Designing a Minibinder for a Bacterial Thioesterase Domain Protein

How does a small protein grip a surface made mostly of loops, where charged arginines, hydrophobic side chains and exposed backbone all lie close together? That is the problem posed by this site on a thioesterase domain-containing protein from Alphaproteobacteria.

Target sequence: MTQTPHPLIPEGWVQLAPVETFSAMAGPYYFRPYDEKEPGCGFLSEPRHANLGGIVHGGALLTLADMALWDICRRVVGRFRGVTVTMNSEFLSPGPIGKFIMATGETTRIGKSMMFARGLVTCDGETLLAFSGALKRINPR

Starting binder, 82 residues: SDDEIEFEVDIRVKNKKGEIRDYVADIELEPIKILDEDYYFVDIDVERGGKPGYYPHQFIMPKDKLEILEDVLEFIKKVLSR

The two are predicted to dock like this:
């Protein structure tokens, strides 16, 4: 197989398997290699992600932030099942179409049932959205 | 509940450099109902050399559509082969 990755997708980033889900419709999403400790996930913005004004829909950025909360926490705790409990965000700059939109961040607290994280959604060095949130583990060990 | 199904699948791949890598996919299927229809909540966690979380993935699928799980595993094998 010829591997000619799209030039805007970071080298080595991996795609979630295409399953008919909301994330398949909102993505596709790409993640920093899972054997690396640093979190990172994103999508290549396309016209279908745009609002009527031709910039990335605010909801698309929030969906990426929600995926990022999961990505950030799983790199610390490994496998878990959870639900988003809170998400706080500030929309700071418009998201362009035709660019790779990335989310990164860090955990701020890991409890037995609640995990807290924060991060940024960026594009070409510009911060589009700042987020923080909490996940609740379902059936924690 | 004790309705959860858990099993492992061995995954051996050869990457573009010709290196052989061995992974284990730990797969959990939990029966759930959504609007009176039967589904599985699927949790896949791929590990390599005892390092879990190498390719984590969660989704839901109808109980009668197990080919979805097979398609996901095939996709994961392709990703791991690069």

All structures and binding outcomes here are computational estimates, and none has been measured. Each variant carries one or more replacements in the binder and is compared with the baseline, the best design so far. Replacements carry forward only when a variant becomes the baseline.

1. Binder Phe75, on the helix, rests against target Gln15, Leu16, Ala17 and Pro18. What does p.Phe75Met do? Result: The variant is predicted to bind more weakly. It has no reliable modelled pose, but a flexible chain may cover this loop less well than a flat ring.

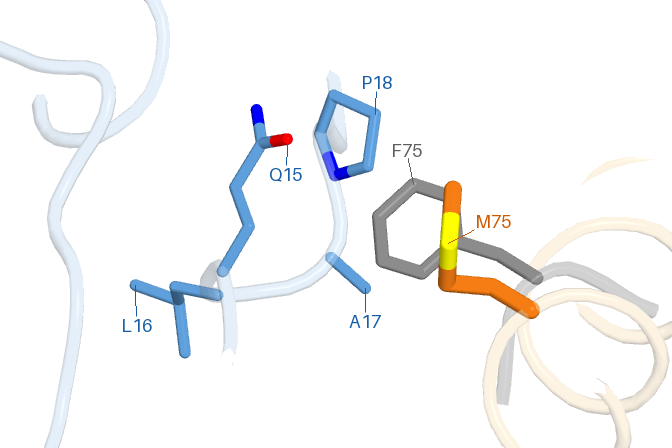
Close-up of p.Phe75Met, with the old side chain gray, the new one orange and target Gln15 to Pro18 blue. Each close-up shows one of several predicted models, with close polar atoms joined by dashes; only those that persist from model to model count as bonds in the text.

2. On the binder's third strand, Asp45 lies against target Arg79. What happens when p.Asp45Glu lengthens it by one carbon? Result: Predicted binding is improved, and this becomes the baseline. Glu45 touches the same arginine, so the contacts do not explain the gain.

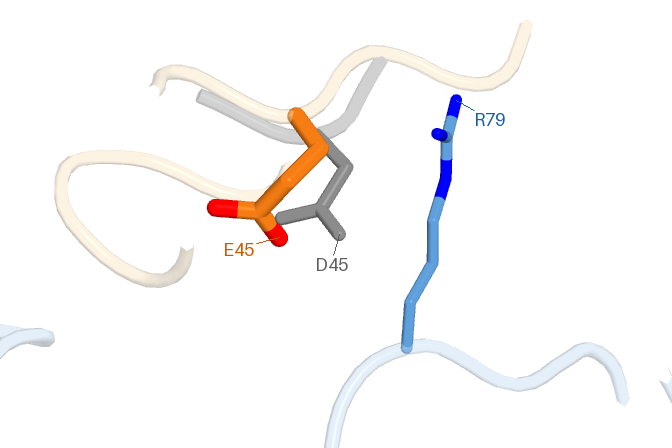
p.Asp45Glu beside target Arg79.

3. Binder Glu30 pairs with target Arg81, Pro52 has no steady partner, and Phe75 covers target Gln15, Ala17 and Pro18. How do p.Glu30Tyr, p.Pro52Arg and p.Phe75His fare together? Result: The modelled interaction gets weaker. Tyr30 meets Arg81 without a salt bridge, Arg52 finds no lasting contact, and His75 hydrogen-bonds to the Gln15 backbone but leaves Pro18. Either loss could contribute.

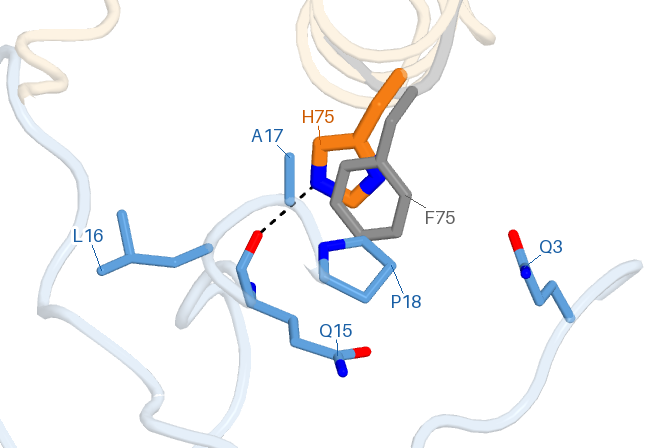
p.Phe75His with target Gln3 and Gln15 to Pro18.

4. In the binder's sheet, Glu30 and Asp43 form salt bridges with target Arg81 and Arg79 respectively, while Gln58 hydrogen-bonds to the backbone of target Phe80. What follows from p.Glu30Leu, p.Asp43Glu and p.Gln58Trp? Result: The set is predicted to destabilize the complex greatly, and no dependable pose emerges. Lost charge and added bulk are both plausible causes.

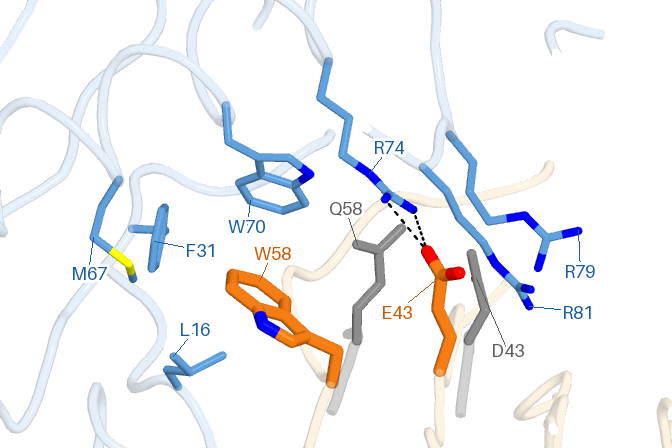
p.Asp43Glu and p.Gln58Trp amid target residues including Trp70, Arg74, Arg79 and Arg81.

5. What does p.Phe75His do alone, where the binder's phenyl ring covers target Gln15, Ala17 and Pro18? Result: Predicted binding is reduced. His75 keeps Gln15 and Ala17 and bonds to the Gln15 backbone, but loses Pro18. The hydrogen bond apparently cannot make up for a smaller, more polar ring.

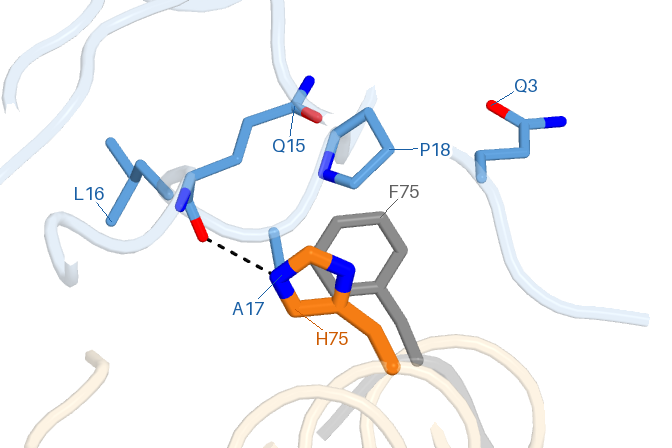
p.Phe75His near target Gln15, Leu16, Ala17 and Pro18.

6. Binder Glu30 pairs with target Arg81, loop residue Tyr54 touches target Asp35, and helical Lys78 touches target Met1. What comes of p.Glu30Ala, p.Tyr54Ile and p.Lys78His? Result: This variant is predicted to bind worse. Ala30 only grazes Arg81, Ile54 grazes target Tyr34, and His78 shifts to target Thr2. Binder Tyr55 also loses its hydrogen bonds to the target backbone, and these losses may outweigh contacts gained elsewhere.

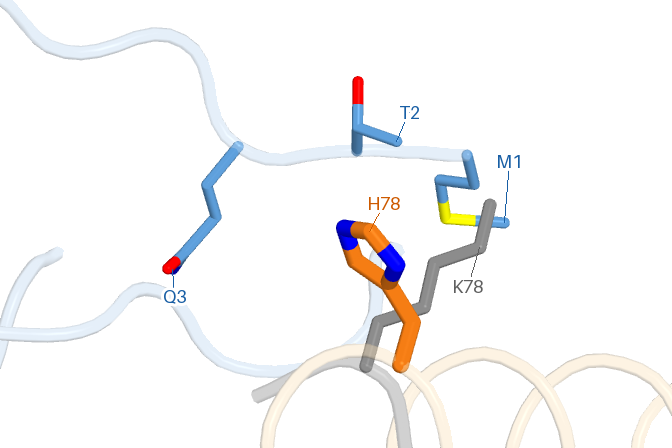
p.Lys78His beside target Met1, Thr2 and Gln3.

7. Binder Tyr54 leans on target Asp35. How does the loop respond to the more rigid p.Tyr54Pro? Result: The replacement is predicted to destabilize the complex. Pro54 meets target Pro33 and forms a main-chain hydrogen bond with target Tyr34, but binder Tyr55 trades its packing on Tyr34 for target Val14. That rearrangement may be the cost.

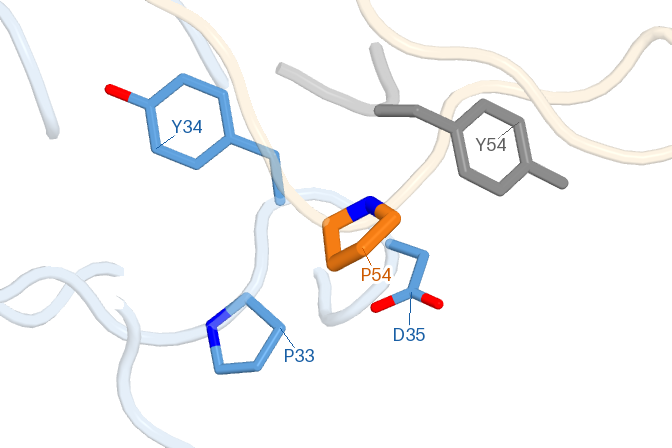
p.Tyr54Pro with target Pro33, Tyr34 and Asp35.

8. From the binder's second strand, Glu28 bridges to target Arg79 and Arg141. What if p.Glu28Asp keeps the charge on a shorter chain? Result: The modelled interaction weakens. Asp28 scarcely reaches Arg79, binder Asp26 loses its bonds to that arginine, and binder Asp43 loses a hydrogen bond to it. In this setting, the longer chain seems to hold a network together.

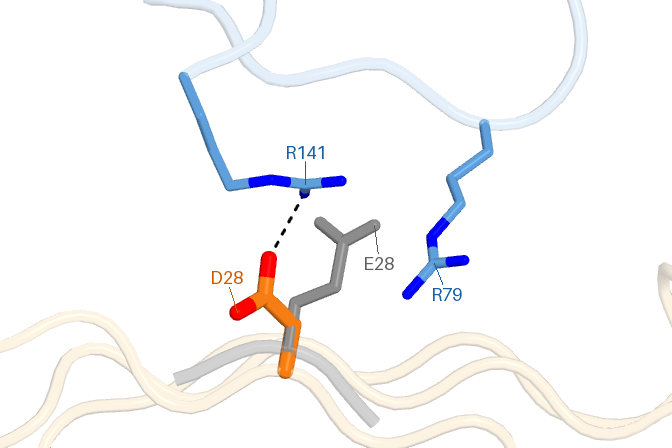
p.Glu28Asp with target Arg79 and Arg141.

9. Binder Phe59, on the fourth strand, sits against target Val19. What is the effect of p.Phe59Pro? Result: Predicted binding is sharply reduced, and the binder cannot be placed with confidence. Proline removes both the aromatic ring and a backbone NH, probably disturbing the strand as well as the contact.

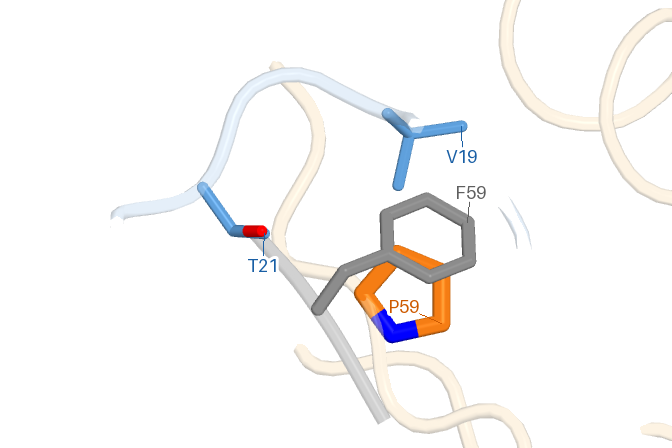
p.Phe59Pro near target Val19 and Thr21.

10. Binder Asp36 has no steady partner, Phe59 touches target Val19, and Phe75 covers target Gln15, Ala17 and Pro18. Where do p.Asp36Glu, p.Phe59Tyr and p.Phe75Glu lead? Result: The variant is predicted to bind far more weakly, with no trustworthy pose. A charge on a largely nonpolar patch is a likely cause, though its effect is not isolated.

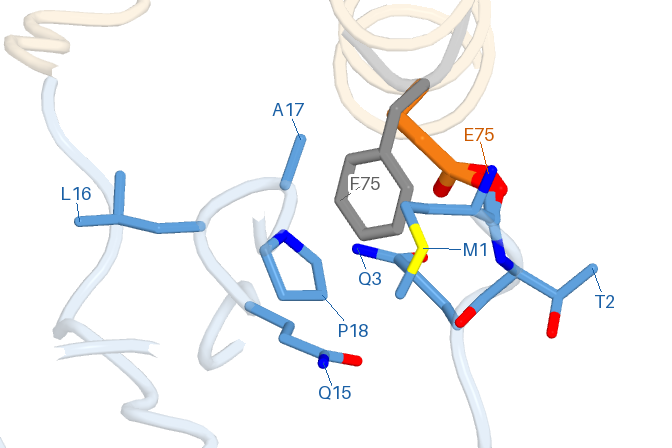
p.Phe75Glu with target Met1 to Gln3 and Gln15 to Pro18.

11. Binder Tyr40 makes no lasting target contact, Tyr54 touches target Asp35, and Pro56 nestles against target Tyr34, Trp70 and Arg74. What about p.Tyr40Leu, p.Tyr54Pro and p.Pro56Ala? Result: The trio is predicted to stabilize the complex and joins the baseline. Pro54 contacts target Pro33 and Asp35 and bonds backbone to backbone with Tyr34, which binder Ala56, Glu45 and Pro52 also touch. Since p.Tyr54Pro alone is unfavorable, context matters: perhaps Ala56 gives the loop freedom to accommodate it.

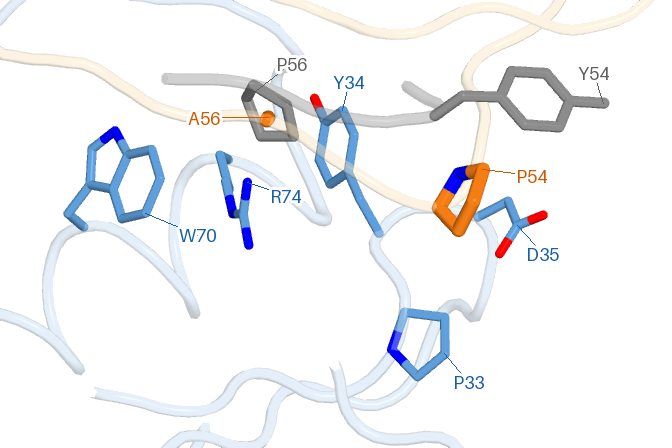
p.Pro56Ala and p.Tyr54Pro with target Pro33, Tyr34, Asp35, Trp70 and Arg74.

12. Binder Phe59 still rests on target Val19. How does an aliphatic side chain, p.Phe59Leu, compare? Result: It is predicted to bind worse. Leu59 keeps the contact, and binder Asp43 and Glu45 even gain salt bridges to target Arg74, but binder Glu45 and Pro52 leave target Tyr34. The ring may help set how the binder sits.

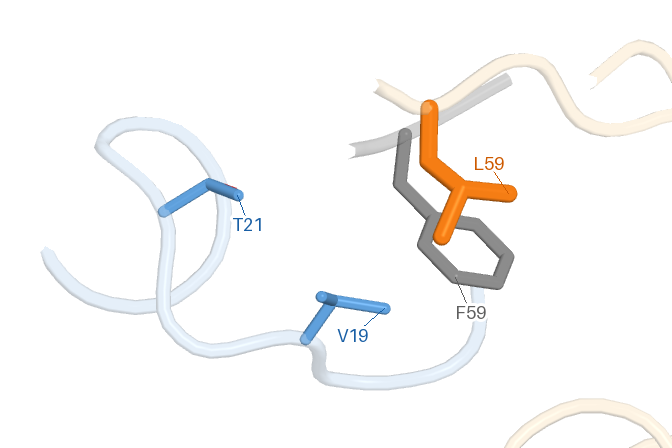
p.Phe59Leu beside target Val19 and Thr21.

13. Binder Asp43 pairs with target Arg79, Gly53 shares a main-chain hydrogen bond with target Asp35, and Phe75 covers target Gln15, Ala17 and Pro18. What do p.Asp43Phe, p.Gly53Ala and p.Phe75Trp bring? Result: Predicted binding is essentially unchanged, and the baseline stays. Phe43 lies along target Arg79, Phe80 and Arg81, Ala53 keeps its bond, and Trp75 adds target Leu16 and a bond to the Gln15 backbone. These gains may offset the salt bridges to Arg79 lost at binder positions 26 and 43.

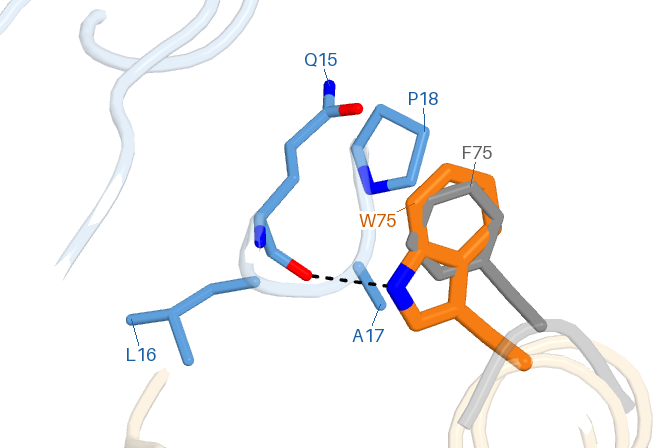
p.Phe75Trp with target Gln15 to Pro18.

14. Binder Asp43 holds target Arg79 through packing, a salt bridge and a backbone hydrogen bond. What changes with p.Asp43Thr? Result: The modelled interaction gets weaker. Thr43 retains only the packing, and binder Asp26 also releases Arg79. Threonine presumably gives up the charge without offering the broad surface of phenylalanine.

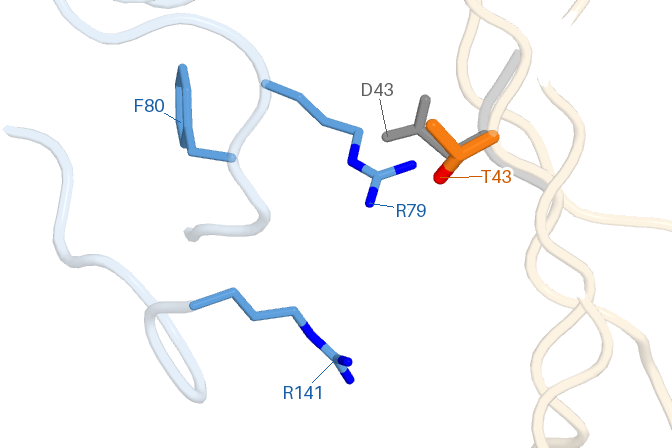
p.Asp43Thr near target Arg79, Phe80 and Arg141.

15. Binder Gly53 bonds to target Asp35, Ile60 brushes target Val19 and Thr21, and Phe75 covers target Gln15, Ala17 and Pro18. How do p.Gly53Ala, p.Ile60Pro and p.Phe75Thr play out? Result: Predicted binding is greatly reduced. Ala53 loses the backbone bond, Pro60 settles on Thr21, and Thr75 keeps only Ala17. Because Ala53 retains its bond in variant 13, suspicion falls more on the strand proline and the missing ring.

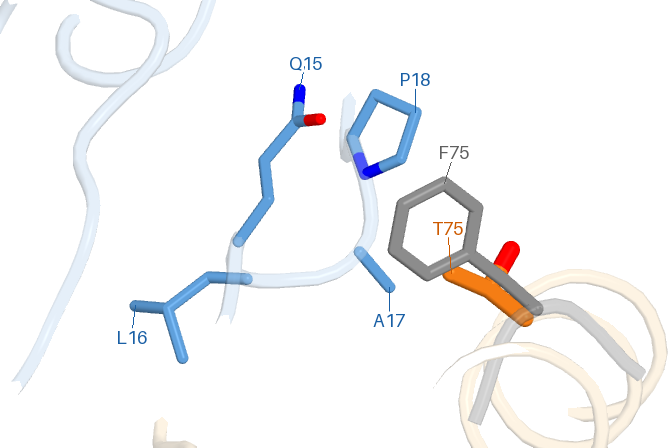
p.Phe75Thr beside target Gln15 to Pro18.

16. Binder Glu45 and Pro52 both touch target Tyr34, while the binder's terminal Arg82 skims target Gln3. What should we expect from p.Glu45Pro, p.Pro52Ile and p.Arg82Lys? Result: The variant is predicted to bind much worse and yields no convincing pose. Proline within a strand is again a plausible, unproven cause.

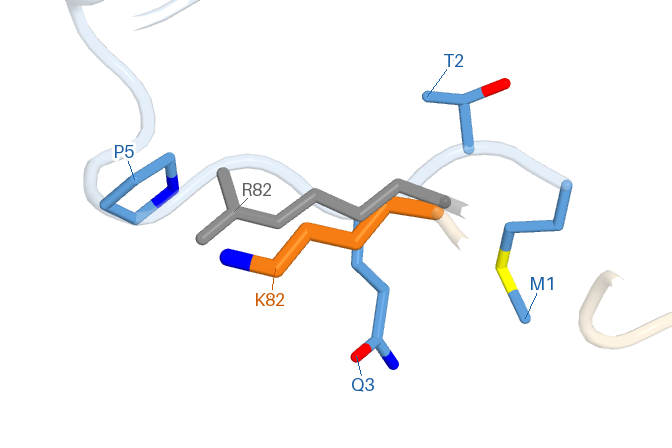
p.Arg82Lys with target Met1, Thr2, Gln3 and Pro5.

17. Binder Glu28 pairs with target Arg79, and Gly53 bonds to target Asp35. Binder Tyr55 lies along target Val14 to Leu16, hydrogen-bonding to the backbone of Gln15 and Ala17. What happens with p.Glu28Leu, p.Gly53Ile and p.Tyr55Trp? Result: The modelled interaction gets far weaker, leaving the pose uncertain. Lost charge, a crowded loop or the missing tyrosine hydroxyl could each be responsible.

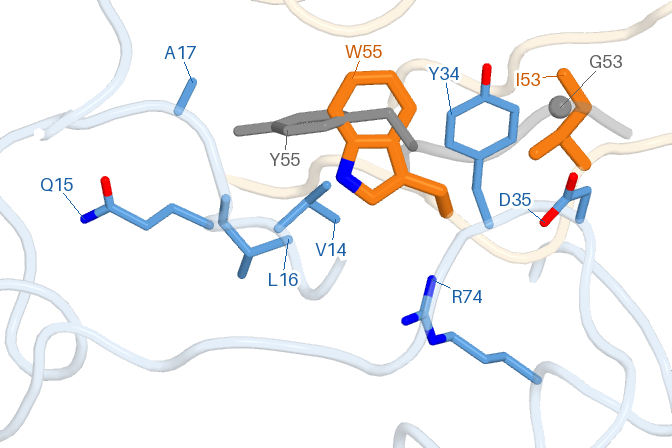
p.Tyr55Trp and p.Gly53Ile with target Val14 to Ala17, Tyr34, Asp35 and Arg74.

18. In the binder's loop, Pro52 touches target Tyr34. What does p.Pro52Arg do alone? Result: The variant is predicted to bind more tightly and becomes the baseline. Arg52 lies against target Tyr34, Asp35 and Arg75, hydrogen-bonding to Tyr34 and the Arg75 backbone. Salt bridges also form from binder Glu6 to target Arg79, and from binder Asp43 and Glu45 to target Arg74. Arg52 has no steady partner in variant 3, so the remodelled loop probably positions its long, hydrogen-donating side chain.

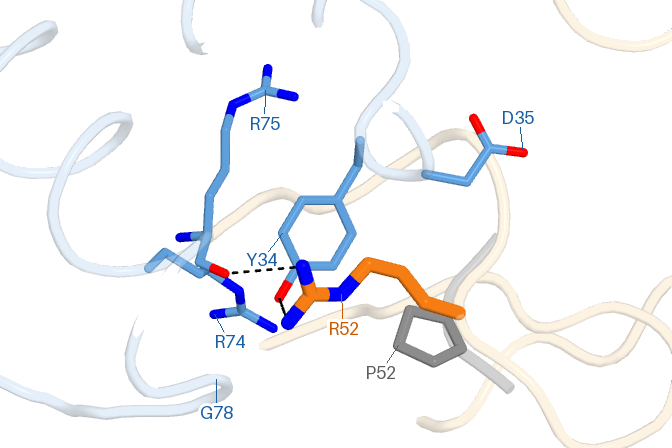
p.Pro52Arg with target Tyr34, Asp35, Arg74, Arg75 and Gly78.

19. Binder Glu28 pairs with target Arg79, Phe41 on the third strand rests on target Arg81, and helical Ile68 brushes target Val19. What comes of p.Glu28Asp, p.Phe41Glu and p.Ile68Val? Result: The modelled interaction gets stronger, and all three are kept. Asp28 bridges to both arginines, and Glu41 makes a salt bridge and a backbone hydrogen bond with Arg81, while binder Glu30 gives up its bridge. Val68 remains peripheral. Given variant 8, Asp28 likely depends on its new surroundings, perhaps on Glu41 positioning Arg81.

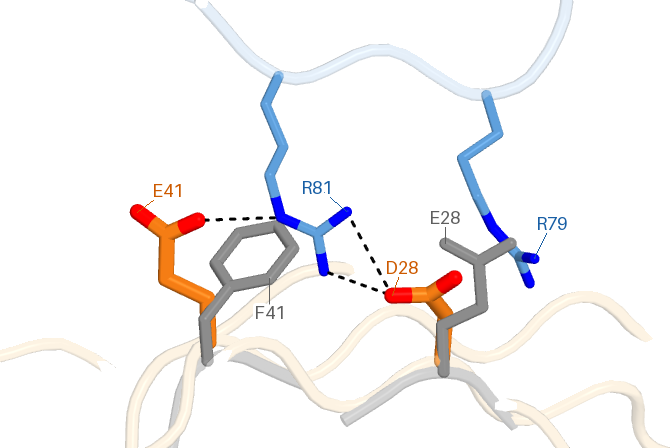
p.Glu28Asp and p.Phe41Glu beside target Arg79 and Arg81.

Variant 19 is the best design overall and is predicted to bind far better than the start, with a confidently modelled interface. It carries p.Glu28Asp, p.Tyr40Leu, p.Phe41Glu, p.Asp45Glu, p.Pro52Arg, p.Tyr54Pro, p.Pro56Ala and p.Ile68Val.

Final sequence: SDDEIEFEVDIRVKNKKGEIRDYVADIDLEPIKILDEDYLEVDIEVERGGKRGPYAHQFIMPKDKLEVLEDVLEFIKKVLSR

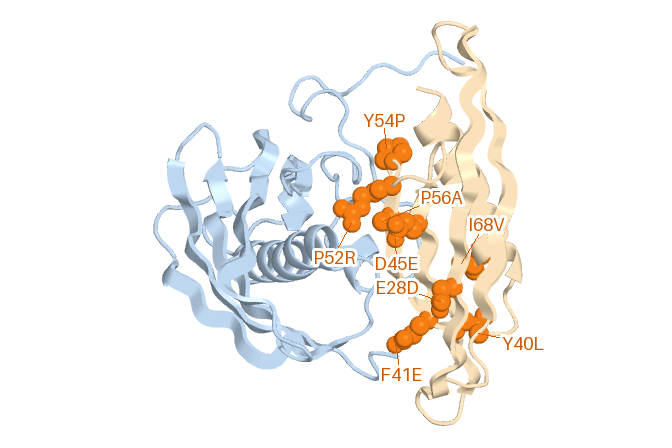
The final complex, with the target pale blue, the binder pale orange and side chains that differ from the start as orange spheres.

So what does this target want? The predictions favor an acidic sheet facing target Arg74, Arg79 and Arg81, built around binder Asp26, Asp28, Glu41, Asp43 and Glu45. Side-chain length matters as well as charge, and the preferred length appears to depend on the neighbors.

Along target Val14 to Val19, they favor aromatic binder residues: Tyr55 with its hydroxyl bonded to the backbone, Phe59 on Val19, and a large hydrophobic ring at position 75, where tryptophan is tolerated in one combination. Around target Tyr34 and Asp35, they favor main-chain pairing through binder Gly53 and Pro54, accompanied by a small Ala56 and a long-reaching Arg52.

The predictions argue against new prolines in the third and fourth strands, smaller or more polar side chains at position 75, and removing acids without compensation. They also suggest retesting replacements as the baseline changes, since Arg52, Pro54 and Asp28 each first appear in a variant predicted to bind worse.